Mutating a minibinder against bacterial ribosomal RNA small subunit methyltransferase D

The target is ribosomal RNA small subunit methyltransferase D from bacteria.

Target sequence: MRPSPGKVRETLFNWLQFETQGKTFLDLFSGSGALSFEALSRGAKQVTSVEKNTNAVHFLKQNKQLLKTDNLAIFKQDAFAFLNKKPKIPFDLILLDPPFNKNYLANALKLISKNDFIAIGGKIYIESEFEITMKFLKTHYLTKTNLSKQKKSGAVHYCLVETFI

Starting binder sequence: DESIEELFEELRALAYRTGGNPRYRKYVYRFIGLQSALERGDDSVTREEIRRLLEEFKRAIAEE

Backbone model:
């Protein structure tokens, strides 16, 4: 069972406090949208939420309707199917909070870098069950990265990764 | 004693009545945040916190 993401989410958006307004976000394993709606509340220009679960997509749509916002795009789709296509416009921030213990992070990072999903100078947020190291990033992300922020809360490791190309 | 579910239904009804009005958007985001935390099993979300949001939301509408 994953610990409460409330403090993790607060820490993430403190890390991004000057980098959320006006930026585009991709939330690849959005669930019911905790990170997506937080980004919107803090001034994100656009959030794209990817989620394959029907009930989670229903919650995303209901809450989008309550807000009457055009700034959330919801894709009911498998995250890897989404990543196997090149985006029309790359994202400033990519949020990676996949299910733990499925080994999804390595493939997601490879596809993000291979298919140019991140804008120049963009950042990737990762939640994981293990510590993300520069060795892990160098192995699975095809271009240069820097691990700029990192914390652990209970069993949850979370970090912010800077990209350059 | 009103239940968490009853409090959420009142909050949802207020959110629908405000129709996306930017003046009340922060209350709708707080409601969404509490709903999401409960769905993940976050036991720090209490009936008192939800009731406080409901009271704040109602007060904001009444000041209009």
């Amino acid at each position: 069972m994953r610990p409460s993401p409330g403090k993790v989410r607060e820490t993430l958006f403190n890390w991004l406090q000057f980098e959320t307004q006006g930026k585009t976000f991709l939330d690849l394993f959005s669930g019911s949208g905790a990170l997506s709606f937080e980004a919107l509340s803090r001034g994100a220009k656009q959030v794209t939420s990817v989620e394959k679960n029907t009930n989670a997509v229903h919650f995303l749509k209901q809450n989008k309707q309550l807000l009457k916002t055009d700034n959330l795009a919801i894709f009911k789709q498998d995250a890897f199917a989404f990543l196997n296509k090149k985006p029309k416009i790359p994202f400033d921030l990519i949020l990676l909070d996949p299910p733990f213990n499925k080994n999804y992070l390595a493939n997601a990072l490879k596809l993000i870098s291979k298919n140019d999903f991140i804008a120049i100078g963009g950042k990737i947020y990762i939640e994981s069950e293990f510590e993300i190291t520069m060795k892990f990033l160098k192995t699975h992300y095809l271009t240069k990265t820097n691990l700029s922020k990192q914390k652990k809360s209970g069993a949850v490791h979370y970090c912010l990764v800077e990209t350059f190309i | 004693d009103e239940s968490i579910e009853e409090l959420f239904e009142e909050l949802r009804a207020l959110a629908y009545r405000t129709g996306g009005n930017p003046r009340y958007r922060k209350y709708v985001y707080r409601f969404i945040g509490l709903q999401s935390a409960l769905e993940r099993g976050d036991d720090s979300v209490t009936r008192e916190e939800i009731r406080r949001l409901l009271e704040e939301f109602k007060r904001a509408i009444a000041e209009e």

All structures here are computed models, so every effect on binding is a prediction, not a measurement.

1. Gly20Tyr is predicted to bind worse than the starting design. The binder's Gly20 sits in a loop, just grazing target Leu66, Leu67 and Lys68, and with tyrosine there the binder cannot be placed reliably. The loop may need glycine's flexibility or lack room for a ring. The starting design stays.

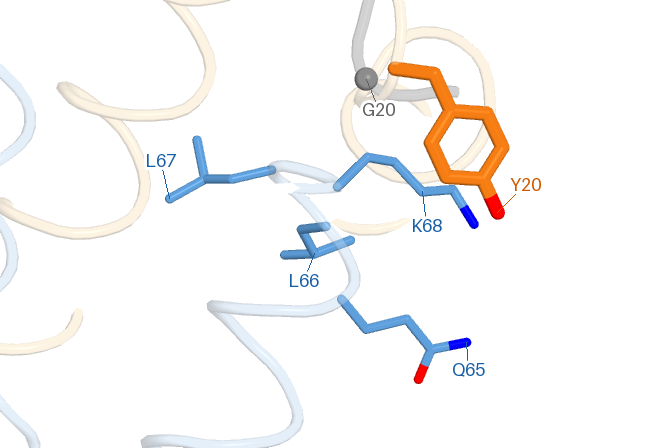
Gly20Tyr beside target Gln65, Leu66, Leu67 and Lys68, with the old side chain gray, the new one orange and target residues blue. These views use one predicted model apiece and draw its polar contacts as dashes; the text goes by what most predictions agree on, which may be fewer bonds.

2. Arg12Lys/Ile32Leu/Arg40Gln gives a large predicted loss. Originally, the binder's Arg12 brushes target Leu66, Ile32 rests against target Phe37, Asn63 and Leu67, and Arg40 lies on target Pro5, close to the like charge of target Arg9. The candidate has no dependable pose. Disturbing the well-embedded Ile32 in helix 2 is a plausible cause, but it is not tested alone.

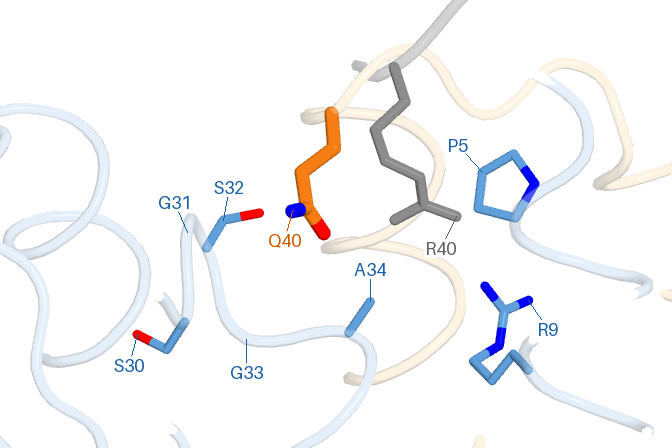
Arg40Gln near target Pro5, Arg9, Ser32 and Ala34.

3. Tyr16Phe/Gly20Lys/Tyr29Phe ranks lower than the starting design. The binder's Tyr16, in helix 1, covers target Leu66, while Tyr29, in helix 2, meets target Leu40, Ser41 and Leu67. The new pose is too uncertain to interpret. Both aromatic swaps only remove a hydroxyl, so suspicion falls on replacing Gly20 again.

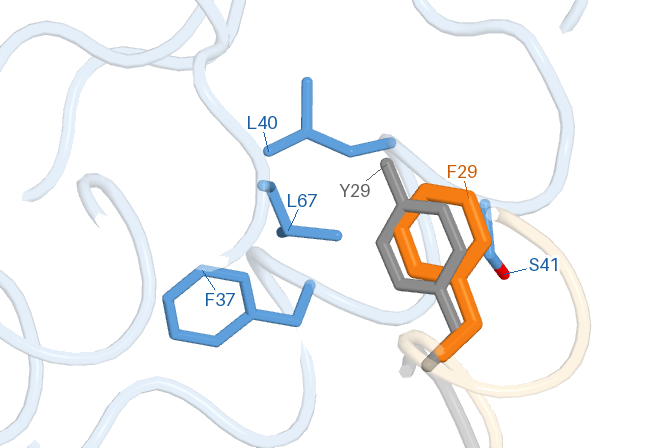
Tyr29Phe among target Phe37, Leu40, Ser41 and Leu67.

4. With Lys26Pro/Asp42Arg, predicted binding is stronger. Binder position 26 has no lasting target contact either way. The loop residue Asp42 only skims target Ser4, whereas Arg42 forms salt bridges with target Asp97 and Glu127, hydrogen bonds to the Pro98 backbone and lies against Phe100 and Val156. The pose shifts, and binder Arg25 gains a hydrogen bond to the backbone of target Leu67. A long cation reaching an acidic patch could explain the gain, though the proline may contribute. Both mutations are kept.

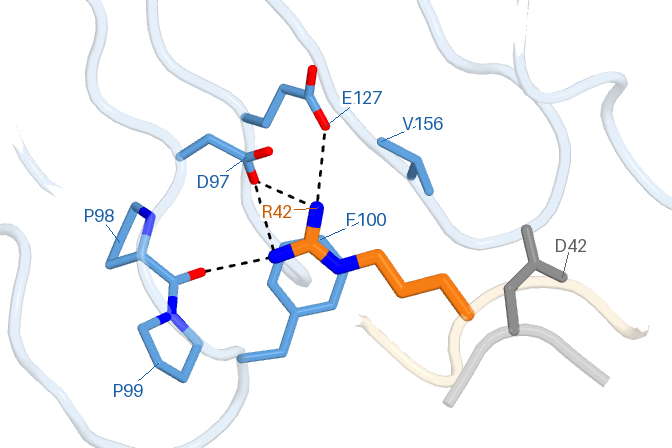
Asp42Arg with target Asp97, Pro98, Phe100, Glu127 and Val156.

5. Arg12Ala/Ile32Phe/Asp43Asn is predicted to bind worse than candidate 4, the best design so far. Binder positions 12 and 43 have only faint contacts to lose. Phe32 keeps the isoleucine's partners and adds target Leu67, but binder Ala15 and Val28 come away from target Leu66 and Leu67. The larger ring may prop up the helix at its neighbors' expense.

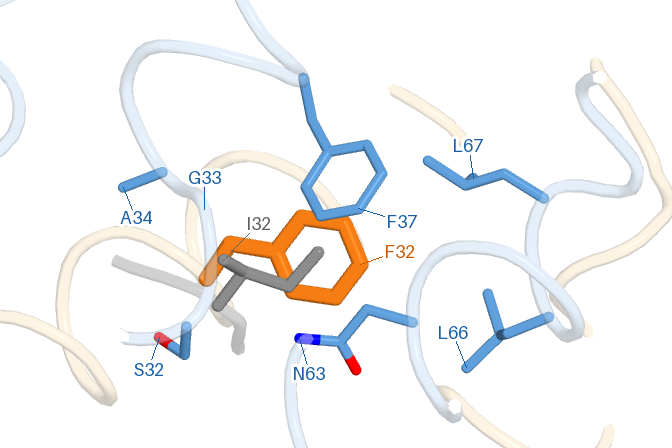
Ile32Phe among target Ala34, Phe37, Asn63 and Leu67.

6. Tyr16Val/Val28Ser/Tyr29Arg is predicted to destabilize the complex. The binder's shortened side chains at 16 and 28 now hardly reach target Leu66 and Leu67, respectively. Arg29 still meets target Ser41 and Leu67 but loses the tyrosine's contact with Phe37. Together, these mutations probably leave a hydrophobic surface less well covered. Candidate 4 stays.

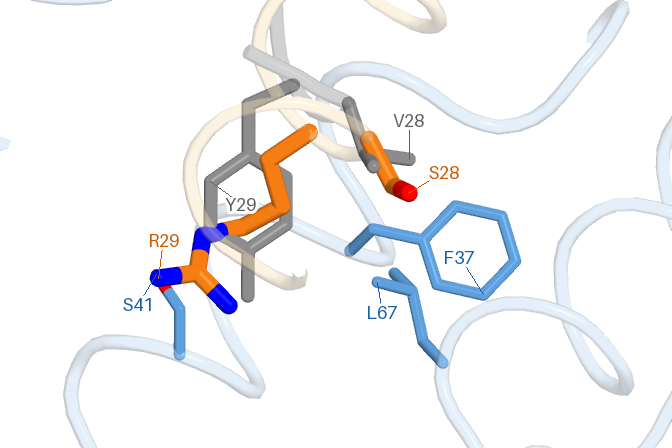
Tyr29Arg and Val28Ser facing target Phe37, Ser41 and Leu67.

7. Ser36Ile produces a predicted gain. The small serine in the binder's helix 2 scarcely reaches target Ser32 and Ala34, while isoleucine sits against both and extends to Phe59, apparently filling an underused space with nonpolar bulk. The pose shifts again, trading some contacts for new ones from binder Val28 and Phe31 to target Leu66 and from binder Tyr29 to target Leu40. Since this is a lone mutation, Ile36 earns the credit and is carried forward.

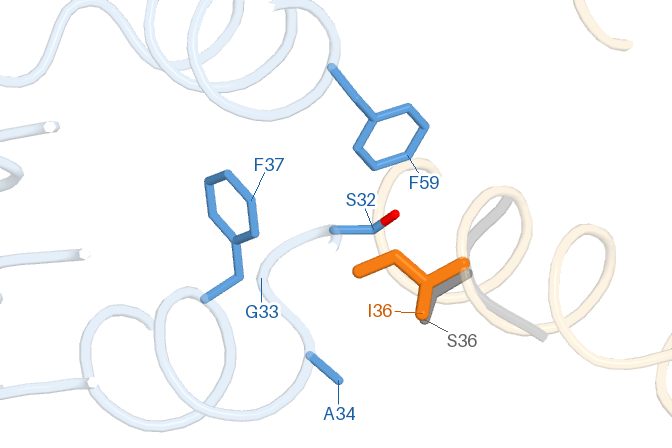
Ser36Ile next to target Ser32, Ala34 and Phe59.

8. Tyr29Phe/Gly33Arg/Glu39His ranks higher than candidate 7. The binder's Phe29 preserves the contacts with target Leu40, Ser41 and Leu67, so the hydroxyl looks dispensable. Where Gly33 offered no stable contact, Arg33 forms a salt bridge with target Glu38 and a hydrogen bond to Ser41. His39 exchanges the glutamate's hydrogen bond to target Ser32 for contact with Phe59. The new charge pair is an attractive explanation, but the effects cannot be separated. All three helix 2 mutations are kept.

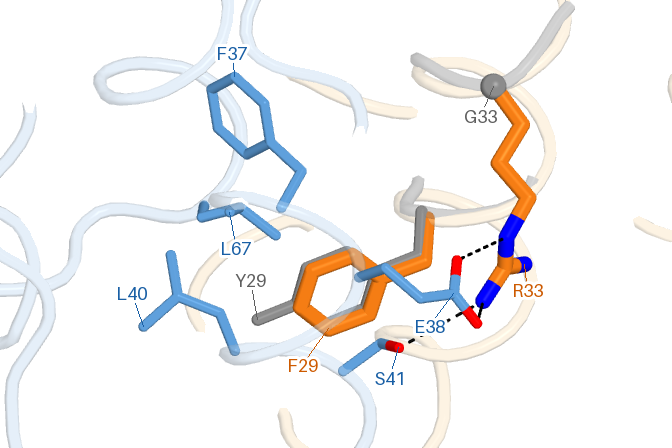
Tyr29Phe and Gly33Arg with target Glu38, Leu40, Ser41 and Leu67.

9. Arg12Phe/Tyr16Glu/Arg40Gln leaves predicted binding about the same. The binder's Phe12 settles against target Gln62 and Leu66, where arginine made only a glancing contact. Glu16 stays on target Leu66 and adds a salt bridge to Lys68, while Gln40 gives up a hydrogen bond to target Ser32 and touches Pro3. The gains may be small or offset by that loss. Candidate 8 remains the best design so far.

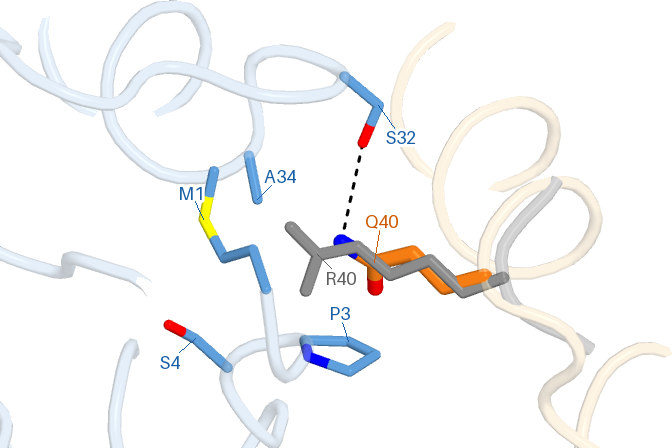
Arg40Gln near target Pro3, Ser4, Ser32 and Ala34.

10. For Phe29Leu/Arg33Glu/Ile36Leu, predicted binding is much weaker. The binder's Leu29 no longer reaches target Leu40, and Leu36 keeps target Ser32 but loses Ala34 and Phe59. Glu33 abandons target Glu38 and Ser41 to pair with target Arg9. Binder Tyr16 also leaves target Leu66. The replacement salt bridge does not appear to make up for thinner packing along helix 2, and none of this is kept.

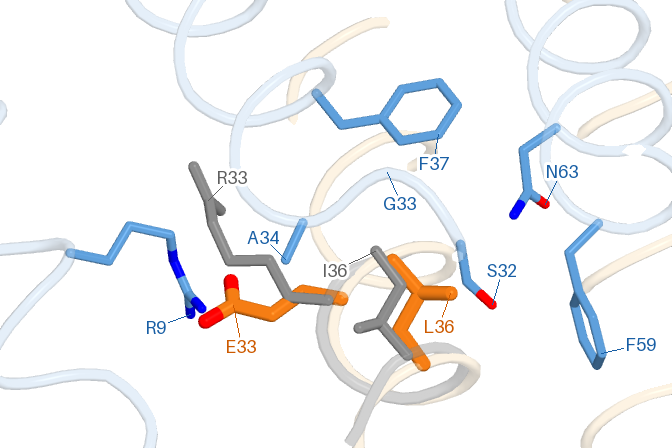
Ile36Leu and Arg33Glu with target Arg9, Ser32, Ala34 and Phe59.

11. Gly19Val/Arg25Glu/Ile36Leu ranks far lower than candidate 8. In the binder's loop, Val19 makes fuller contact than glycine, meeting target Leu66 and Lys68. However, Glu25 cannot donate the arginine's hydrogen bond to the target Leu67 backbone, and binder Arg33 loses its bond to target Ser41. Leu36 again misses target Ala34 and Phe59, suggesting that branching matters here, since leucine and isoleucine are the same size.

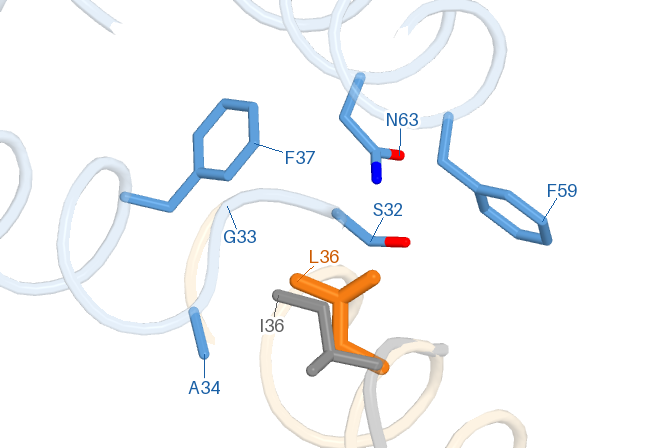
Ile36Leu beside target Ser32, Ala34 and Phe59.

12. Arg12Lys/Ile32Val/Arg33Val is predicted to destabilize the complex substantially. The binder's Lys12 loses a marginal contact with target Leu66, and Ala15 leaves that residue too. Val32 retains target Phe37, Asn63 and Leu67, albeit with less bulk. The clearest change is at Val33, which can form neither the salt bridge to target Glu38 nor the hydrogen bond to Ser41, and this probably accounts for part of the loss. Candidate 8 stays.

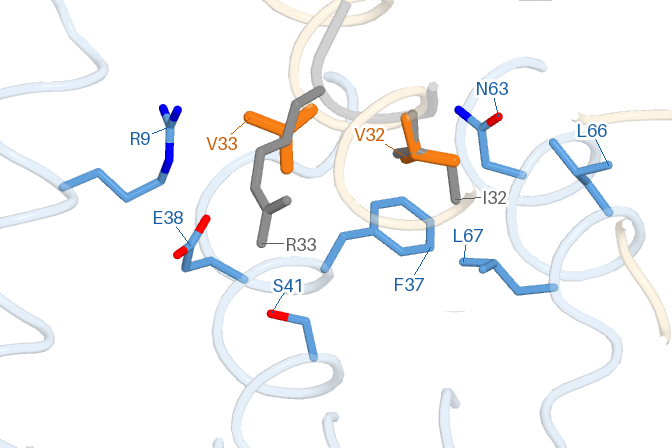
Ile32Val and Arg33Val with target Phe37, Glu38, Ser41, Asn63 and Leu67.

13. Glu9Arg/Gly19Asn/Arg40Asp is predicted to bind better than candidate 8. Binder position 9 stays clear of the target, Asn19 merely brushes target Lys68, and Asp40 hydrogen bonds to target Ser32 just as arginine did. Nearby, binder Asp43 gains hydrogen bonds to target Ser4 and the Gly6 backbone, although binder Arg42 now lies near the like charge of target Arg2 and Arg33 loses target Ser41. An acid at 40 may help the following loop settle onto the target's N-terminal segment, but the mutated residues' own contacts do not explain the gain. All three are carried forward.

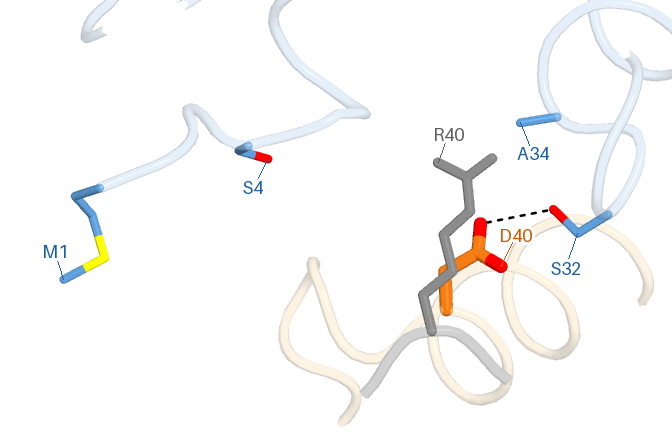
Arg40Asp near target Met1, Ser4, Ser32 and Ala34.

14. Val28Ile/Gln35Asn ranks about level with candidate 13, now the best design so far. The binder's Ile28 covers target Leu66 and Leu67 as valine did, and Asn35 keeps the hydrogen bond to target Asn63 while adding contact with Phe59. Elsewhere, contacts with target Leu66 grow while ones with Gln65 and Ser32 disappear. These conservative swaps seem tolerated but are not kept.

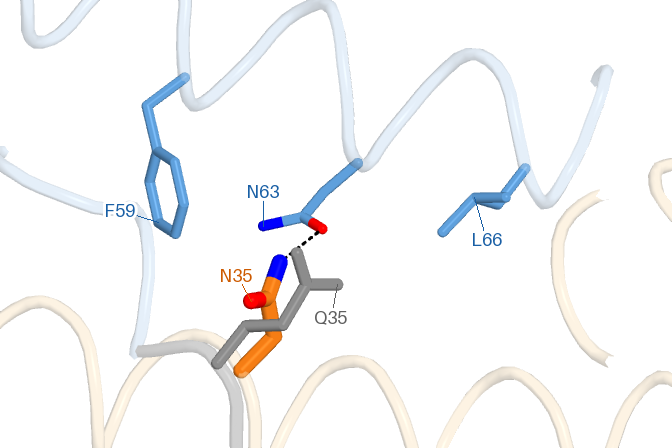
Gln35Asn with target Phe59, Asn63 and Leu66.

15. Ser3Thr/Gln35Asn/Ile50Val brings no clear predicted change. Binder position 3, near the start of the chain, and position 50, in helix 3, do not engage the target before or after. Asn35 again bonds to target Asn63 and touches Phe59, so the shorter amide seems an adequate substitute. Candidate 13 stays.

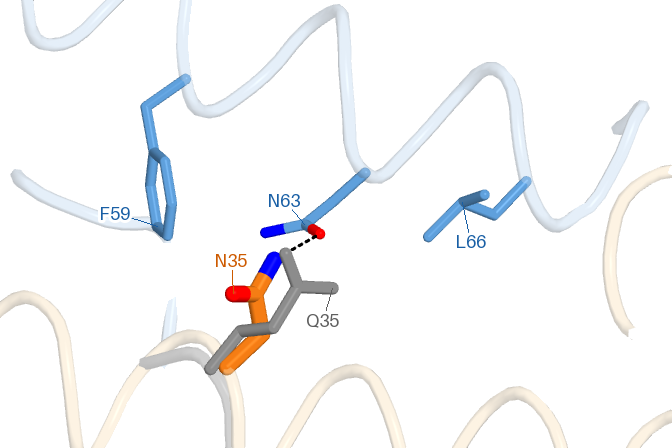
Gln35Asn facing target Phe59 and Asn63.

16. Arg25Trp/Phe29Val/Ile36Leu results in a large predicted loss. The binder's Trp25 spreads over target Leu40, Leu67 and Thr69, where arginine only grazed Leu67. But Val29 loses target Leu40 and Leu67 while picking up Phe37, and Leu36 once more falls short of target Phe59. Binder Asp40 and Asp43 lose their hydrogen bonds to target Ser32 and Gly6. Extra bulk at 25 apparently cannot compensate for a poorer fit further along the helix.

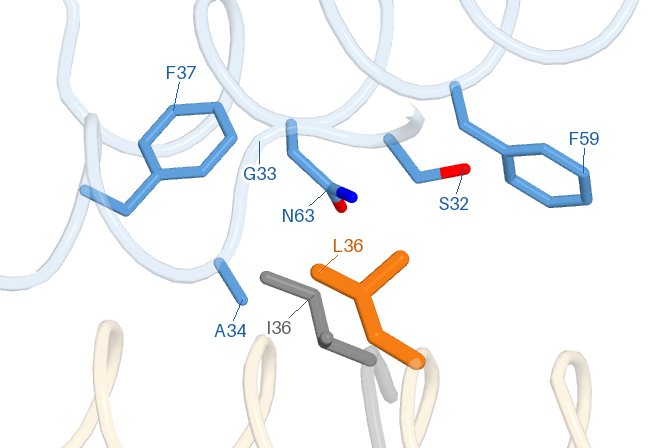
Ile36Leu among target Ser32, Ala34, Phe37 and Phe59.

17. With Asn19Thr/Gln35Arg/Asp43Gln, predicted binding is essentially unchanged. The binder's Thr19 sits more fully against target Lys68, and Arg35 keeps the bond to target Asn63 while adding Gln62 and Phe59. Gln43 retains the hydrogen bond to the target Gly6 backbone but lets go of Ser4 and Pro5. The gains and losses may cancel, and candidate 13 stays.

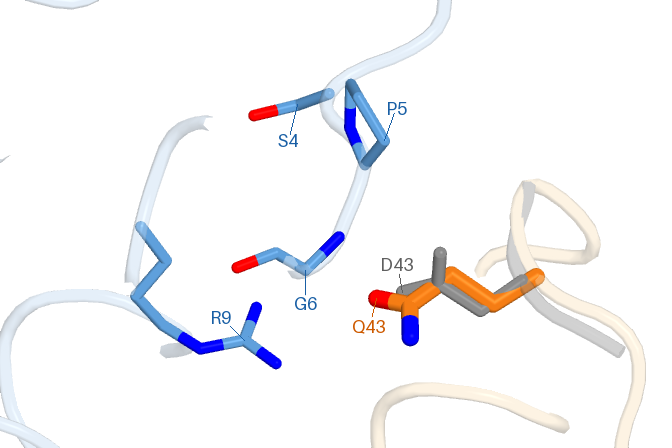
Asp43Gln beside target Ser4, Pro5, Gly6 and Arg9.

18. Tyr16Glu ranks about the same as candidate 13. The binder's tyrosine lies against target Gln65 and Leu66, whereas glutamate hardly reaches Leu66, and binder Ala15 loses that contact too. Because this lone mutation costs so little, the ring at 16 seems nonessential in this design. It is not carried forward.

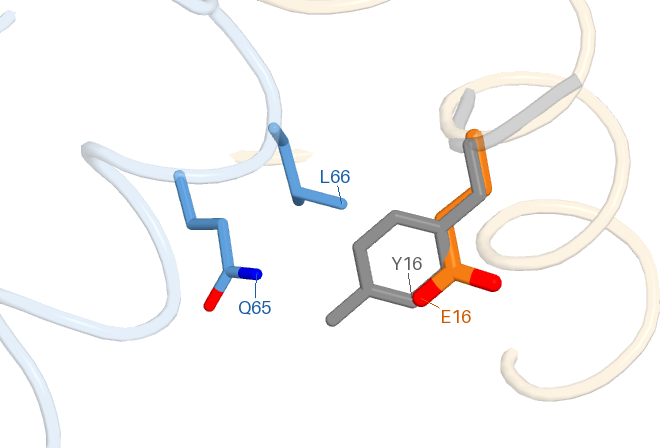
Tyr16Glu next to target Gln65 and Leu66.

The best design overall is candidate 13, which combines the mutations of candidates 4, 7, 8 and 13. It is predicted to bind far better than the start, with a confidently modeled interface.

Final binder sequence: DESIEELFRELRALAYRTNGNPRYRPYVFRFIRLQIALHDGRDSVTREEIRRLLEEFKRAIAEE

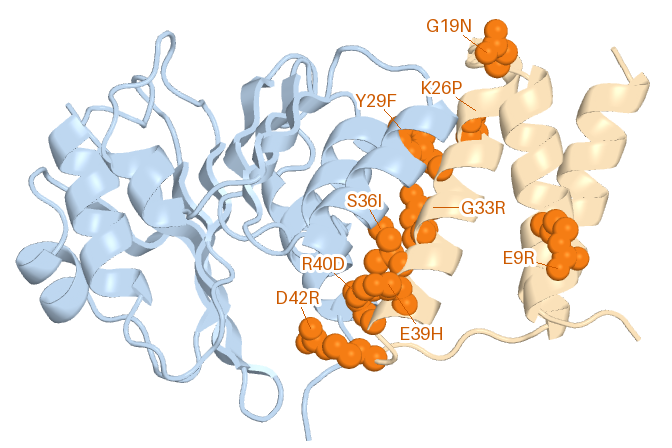
The final complex, with the target pale blue, the binder pale orange and side chains that differ from the start as orange spheres.

The predictions favor a binder whose helix 2 lays hydrophobic side chains across the target: valine or isoleucine at 28 and Phe31 at target Leu66, an aromatic at 29 against target Leu40 and Leu67, Ile32 against target Phe37, and Ile36 reaching target Ala34 and Phe59. Ile36 has the most direct support, having produced a predicted gain alone.

Around that core, they favor Arg33 opposite target Glu38, His39 against target Phe59, and a hydrogen-bonding side chain at 35 for target Asn63, whether glutamine, asparagine or arginine. Binder Asp40 and Asp43 supply hydrogen bonds to target Ser32, Ser4 and Gly6. Arg42 arrives with a predicted gain, but it ends up by target Arg2 and Pro5 without its earlier salt bridges, so those should not be counted on. Binder positions 16 and 19 look more permissive.

The predictions argue against a bulky replacement for binder Gly20. They also disfavor leucine at 36, replacing Ile32 or Arg33, and losing the ring at 29, although each of those was tried only alongside other mutations.